Nanobody edits against a DUF736 domain-containing protein

A proline, flanked by a glutamine and a glycine in a loop, is the most distinctive residue of this site on a DUF736 domain-containing protein from Sphingomonadaceae. Nearby strands carry acidic side chains. Every structure and binding effect here came from a computer prediction, and none was measured.

Target: MQIGRFREVGSGYAGRLQTLALDVPLRLVPAQPGKEKAPDWRVHLDDNGDGPEIGSGWTHERDGGGSFIALQIDCPTLARPLRANLVPARGEADAHVLLWSRPARSKRGE

Starting nanobody: QVQLVESGGALVQPGGSLRLSCAASGFTSNIIIVRWYRQAPGKEREWVAGMWVKTGIKSYEDSVKGRFTISRDDARNTVYLQMNSLKPEDTAVYYCNVQSSRNYWGQGTQVTVSS

Co-folded model of the target and the binder:
Amino acid sequence: MQIGRFREVGSGYAGRLQTLALDVPLRLVPAQPGKEKAPDWRVHLDDNGDGPEIGSGWTHERDGGGSFIALQIDCPTLARPLRANLVPARGEADAHVLLWSRPARSKRGE
Amino acid sequence: QVQLVESGGALVQPGGSLRLSCAASGFTSNIIIVRWYRQAPGKEREWVAGMWVKTGIKSYEDSVKGRFTISRDDARNTVYLQMNSLKPEDTAVYYCNVQSSRNYWGQGTQVTVSS
Repeated sequence: MQIGRFREVGSGYAGRLQTLALDVPLRLVPAQPGKEKAPDWRVHLDDNGDGPEIGSGWTHERDGGGSFIALQIDCPTLARPLRANLVPARGEADAHVLLWSRPARSKRGE
Repeated sequence: QVQLVESGGALVQPGGSLRLSCAASGFTSNIIIVRWYRQAPGKEREWVAGMWVKTGIKSYEDSVKGRFTISRDDARNTVYLQMNSLKPEDTAVYYCNVQSSRNYWGQGTQVTVSS
């Protein structure tokens, strides 16, 4: 399920999170490189470049090529953390889409 | 097959310099981040430095800032750690870590700083 659309901006990404209840501008900026498992992206509300940090991201490179960024977004108004993947859009050179799916109860296939 | 081979470890005097190399081969997926770790006898392995391959942004452990420099030669697919002003506390086995579709580790190279 697509819940957002982003474009590359500098060394990061900018776009919008769009659901039935949300329409908010977001920016992803590189975190400083750190040890393994540390986030490599910070997620901000995009308020003219000055919004608060509301999440983190991790780049994953797939076997056989292709990459995506796993995002975790959380704030006091959310009942649970929002987890979604930022992936390149098919057929659009500079576009990325934010994909969400309801977690499987038994972790059986996607 | 992915291989990481560290080299350049040696015995040096305090205040000396070394350049470690990590030759990377066999990758079929993009390299995301390159790192150096070290492990002294009787201690846990600690992160030393890291660099995002795409942006070149670097970060260092506080104890090595200003003395160590991480770099990469894209053409040779080789990661370097330039170590200056070496101290006895820098004595350790140094490990290259490369993250692609998985995290890969080299076998390490010994650095000994002793008067």

Numbering runs sequentially along each chain, with no antibody scheme. Target residues are always labelled as such, and all others belong to the binder. Each round was compared with the reference, the best design up to that point.

Round 1. S29->W/S100->K changed a CDR1 serine that lay against target E61 and hydrogen-bonded to the backbone of target R62, plus a CDR3 serine that grazed target E61. Predicted affinity was far lower. The variant could not be placed reliably. Tryptophan may have been too bulky, but either edit could have been responsible.

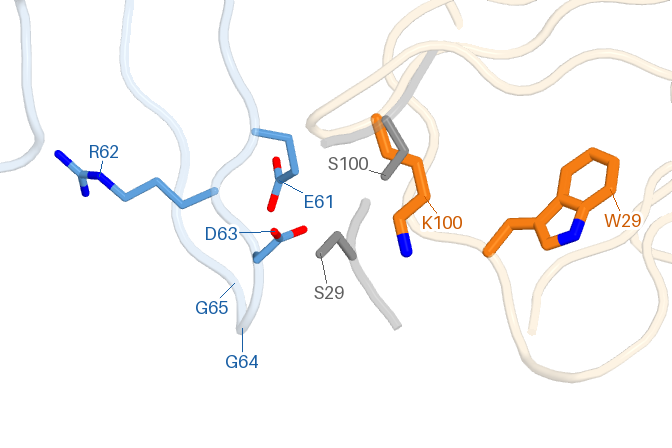
S29->W/S100->K laid onto the earlier pose near target E61, R62 and D63, with old side chains gray, new ones orange and target residues blue. These views use one predicted model apiece and draw its polar contacts as dashes; a bond that most other predictions lack is treated as absent in the text.

Round 2. W52->T/T55->A/Q99->K came next. In CDR2, W52 had covered target P33 and D40 and bonded to the backbone of target A31, while T55 skimmed target S11. Q99 in CDR3 hardly reached target T59. The variant came out ahead in the prediction and became the reference. T52 rested on target P30 and P33, and K99 formed a salt bridge with target D40 and a hydrogen bond to the backbone of target T59. Removing the indole plausibly opened the acid to lysine, outweighing the contacts lost by S29 and N30.

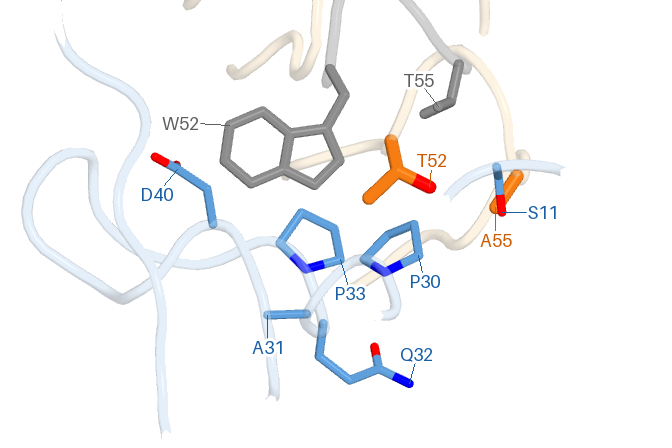
W52->T/T55->A near target S11, P30, P33 and D40.

Round 3. S101->Y/R102->K altered two CDR3 residues that held target E61, the serine through packing and a backbone-to-backbone hydrogen bond, the arginine through a salt bridge. This was far inferior by the score. Y101 still leaned on the glutamate, but K102 found no stable partner. Losing both polar links probably loosened the loop.

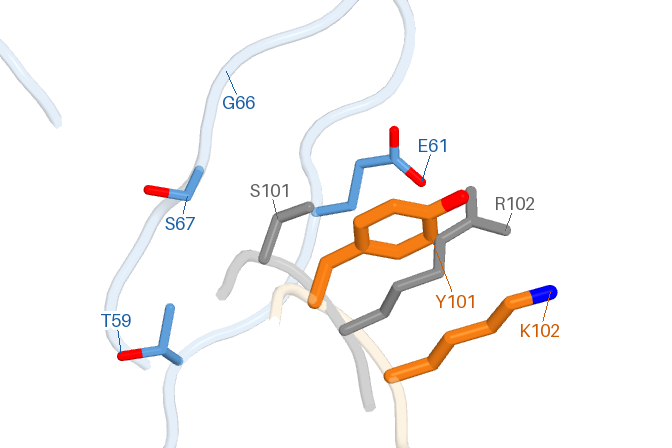
S101->Y/R102->K beside target T59 and E61.

Round 4. R35->D/S101->G replaced that same serine and a CDR1 arginine that bonded to the backbone of target G34, lay along target K35 and E36, and paired with target D40. The edits were predicted to diminish binding sharply. No dependable pose emerged. An aspartate facing two target acids seems the likelier cause.

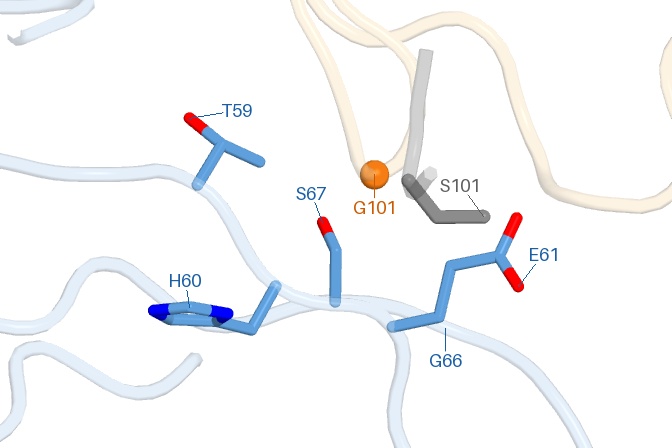
S101->G near target T59, H60 and E61.

Round 5. I32->L/I57->L swapped isomers in CDR1, against target T59, and in CDR2, against target Q32 and P33. Predicted affinity was higher, and both edits were kept. L32 stayed on target T59, while L57 settled over target P30 and Q32. Branching one carbon further from the backbone may have improved the fit at either position.

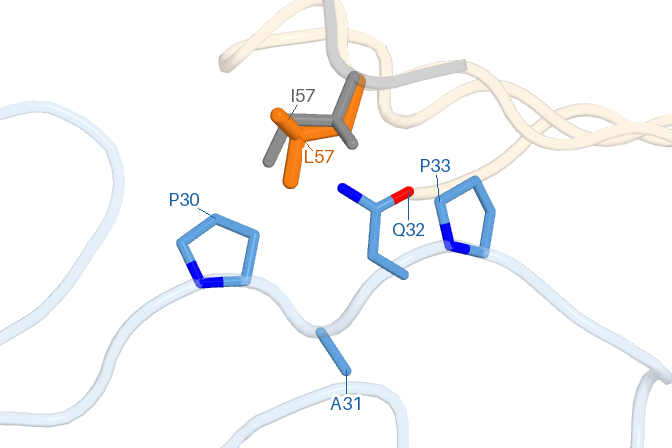
I57->L alongside target P30, Q32 and P33.

Round 6. L57->I/K99->R/S100->A reverted the leucine on target P30 and Q32, and changed both the lysine holding target D40 and T59 and a serine grazing target T59. The trio came out behind in the prediction. R99 kept both polar links, but I33 lost its packing on target D40 and A55 left target P30. Poorer local fit may have cost more than I57 regained on target P33.

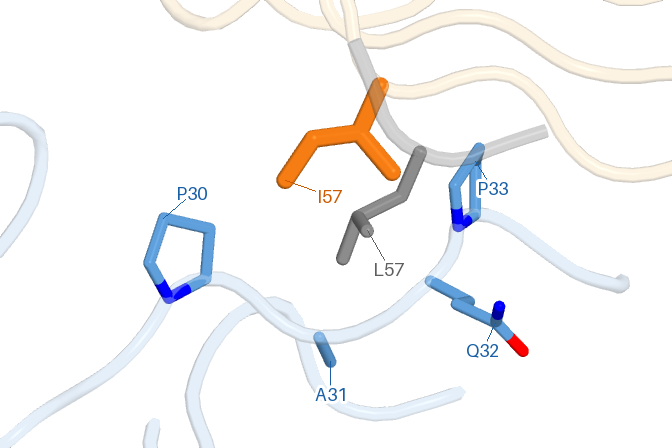
L57->I next to target P30, Q32 and P33.

Round 7. R102->K/N103->K edited the arginine paired with target E61 and a CDR3 asparagine resting on target E36. Predicted affinity was much lower. Each lysine formed a salt bridge with its respective glutamate, so the contacts do not explain the drop.

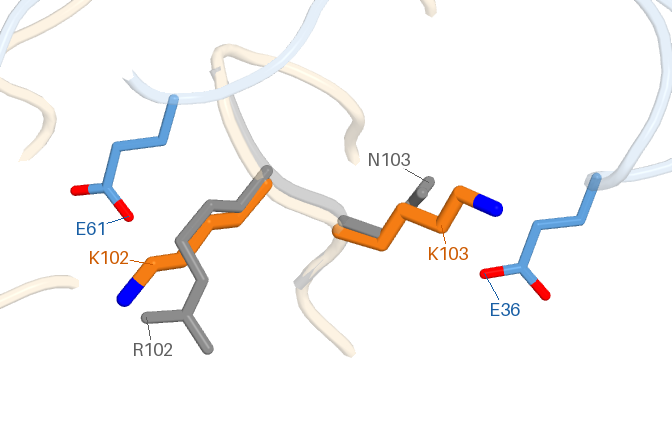
R102->K/N103->K with target E36 and E61.

Round 8. R35->K/K54->R exchanged basic residues, one lying along target G34 to E36 and the other, in CDR2, against target S11. By the score, the result was inferior. K35 bonded to the backbone of target G34 and K35 but no longer packed along the loop, and R54 reached the backbone of target G10. Arginine's flat head group may suit position 35 better.

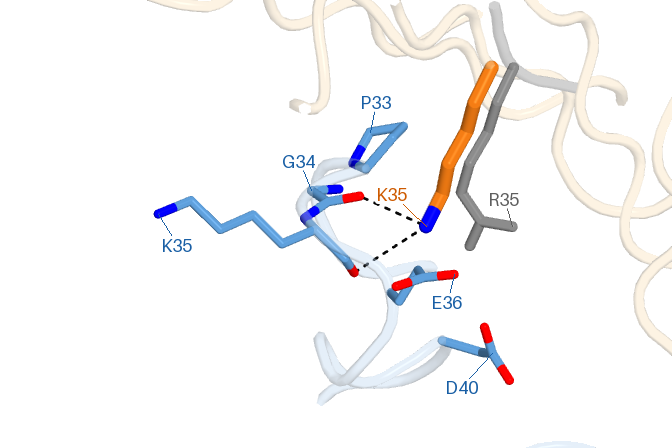
R35->K beside target G34, K35 and E36.

Round 9. L57->F/S59->F/N97->Y put rings at three positions. L57 had covered target P30 and Q32, S59 in CDR2 had hydrogen-bonded to target Q32 and the backbone of target P33, and N97 in CDR3 had brushed target E36. The variant fell far behind in the prediction. It docked differently, with F57 on target E8, V9 and G12, F59 on target S11, P30 and W41, and Y97 bonded to target D40. The original arrangement probably could not accommodate all three rings.

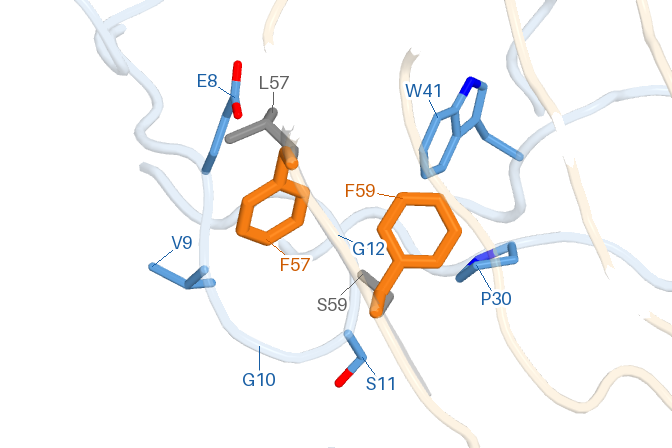
L57->F/S59->F near target E8, S11, P30 and W41, with the old binder laid onto the new pose.

Round 10. T52->I/K58->Y changed the threonine on target P33 and a CDR2 lysine at the fringe of target Q32 and P33. A large loss of binding was predicted. I52 touched target P30 and P33, but A55, L57 and S59 each gave up a contact, suggesting that added bulk unseated CDR2.

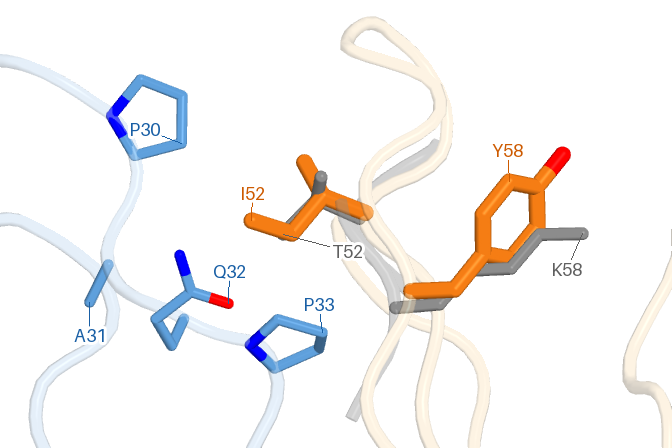
T52->I/K58->Y near target P30, Q32 and P33.

Round 11. K54->R/S100->I replaced the lysine on target S11 and the serine skimming target T59. Predicted affinity was lower. R54 again bonded to the backbone of target G10, I100 made little contact, and S101 lost its backbone bond to target E61. The branched isoleucine may have distorted CDR3, although R54 was also present in round 8's loss.

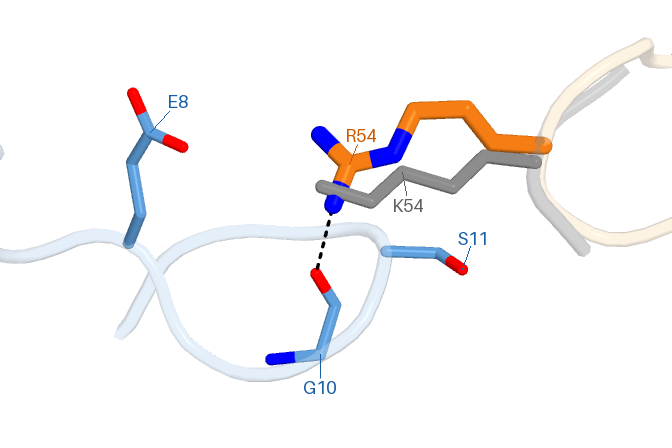
K54->R near target E8, G10 and S11.

Round 12. S59->R/R102->K altered the serine bonded to target Q32 and P33 and the arginine paired with target E61. The pair was predicted to diminish binding. K102 kept the salt bridge, but R59 lost the hydrogen bond to target Q32, and L57 slipped off target P30. A short hydroxyl side chain probably fits better there, though no variant carrying K102 had fared well either.

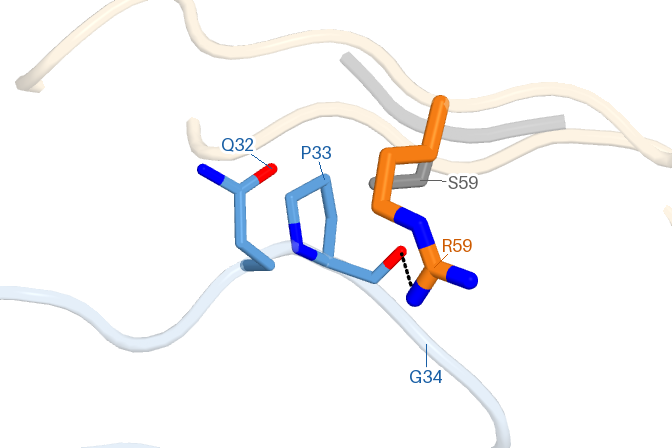
S59->R against target Q32, P33 and G34.

Round 13. G50->E/L57->F changed a CDR2 glycine just within reach of target P33, along with the leucine on target P30 and Q32. It was greatly inferior by the score. With no trustworthy pose to inspect, crowding of the target loop by either side chain is only a guess.

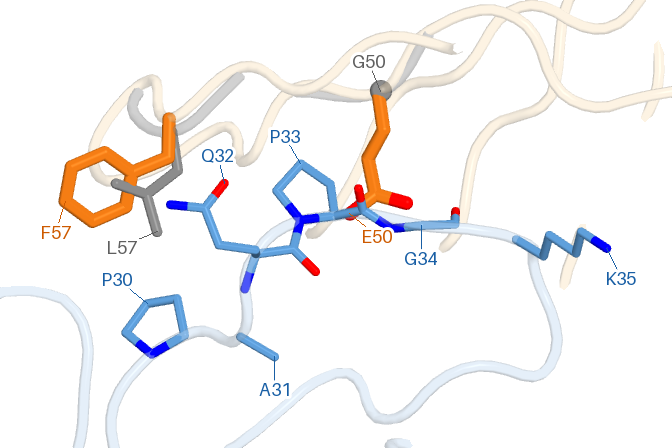
G50->E/L57->F laid onto the earlier pose near target P30 to K35.

Round 14. S29->G/S100->G removed two serine side chains, the first by then lacking any consistent contact and the second only grazing target T59. This design came out behind in the prediction. The contacts were essentially unchanged and offer no explanation, though glycines could have made the loops floppier.

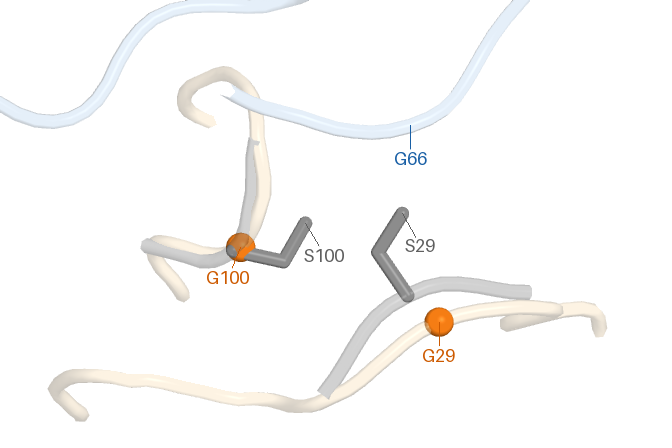
S29->G/S100->G with target G66.

Round 15. K54->E/S59->T/S101->R edited the residues touching target S11, target Q32 and P33, and target E61, respectively. Predicted affinity was far lower. The binder shifted, taking E54 to target G66 and S67 and T59 to target S11 and P30, while R101 scarcely met target E61. Repulsion between E54 and target E8 may have contributed.

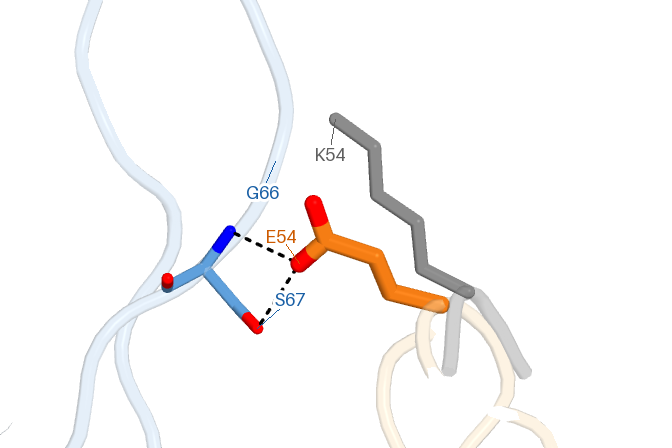
K54->E near target G66 and S67, with the old binder laid onto the new pose.

Round 16. S101->G/R102->Y replaced the serine and arginine that held target E61 by a backbone bond and a salt bridge. The edits were predicted to boost binding and were carried forward. Y102 packed on target E61 and bonded to it through the backbone, S100 gained a hydrogen bond to it, and L32 and K99 packed on target D40. Glycine may have let the loop reseat around the ring. Its presence here also points to R35->D as the main problem in round 4.

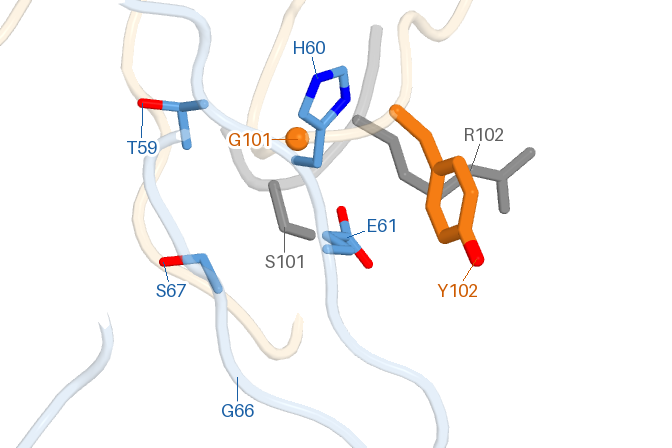
S101->G/R102->Y beside target T59, H60 and E61.

Round 17. I33->L/R35->K/G50->Y changed the CDR1 isoleucine on target D40, the arginine along target G34 to E36, and the glycine near target P33. The variant finished far behind in the prediction. It had no reliable pose. Since R35->K had retained one in round 8, the bulky tyrosine is a reasonable suspect, though L33 cannot be excluded.

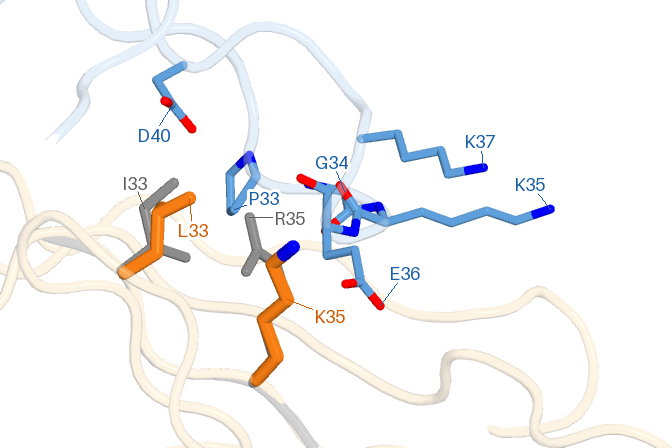
I33->L/R35->K laid onto the earlier pose near target P33, G34, E36 and D40.

The overall best was the round 16 design, carrying I32->L/W52->T/T55->A/I57->L/Q99->K/S101->G/R102->Y. Its predicted affinity was far higher than the start's, and its interface was modelled with moderate confidence.

Final nanobody: QVQLVESGGALVQPGGSLRLSCAASGFTSNILIVRWYRQAPGKEREWVAGMTVKAGLKSYEDSVKGRFTISRDDARNTVYLQMNSLKPEDTAVYYCNVKSGYNYWGQGTQVTVSS

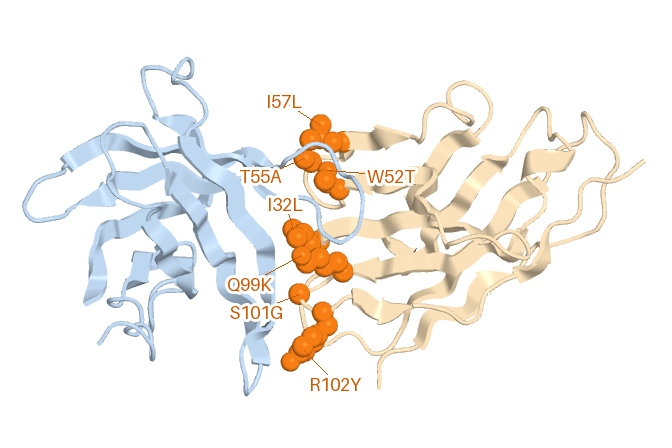
The final complex, with the target pale blue, the binder pale orange and side chains that differ from the start as orange spheres.

The predictions favored modest CDR2 side chains around target P30 to P33: T52, A55, L57 and a hydrogen-bonding S59, with glycine left at 50. The adjoining target G34 to E36 stretch was held by R35 and the framework aromatics Y37 and W47. Lysines suited 99 and 54, pairing with target D40 and E8, while aliphatic L32 and I33 packed on target D40. At target E61, the favored arrangement was S100, G101 and Y102, which needed no salt bridge.

The predictions disfavored variants with acids at 35, 50 or 54, added rings at 50 or 57 to 59, or lysine and arginine interchanged at 35, 54, 99 or 102. Every edit came with others, so these preferences rest on combinations and remain inferences for any single position.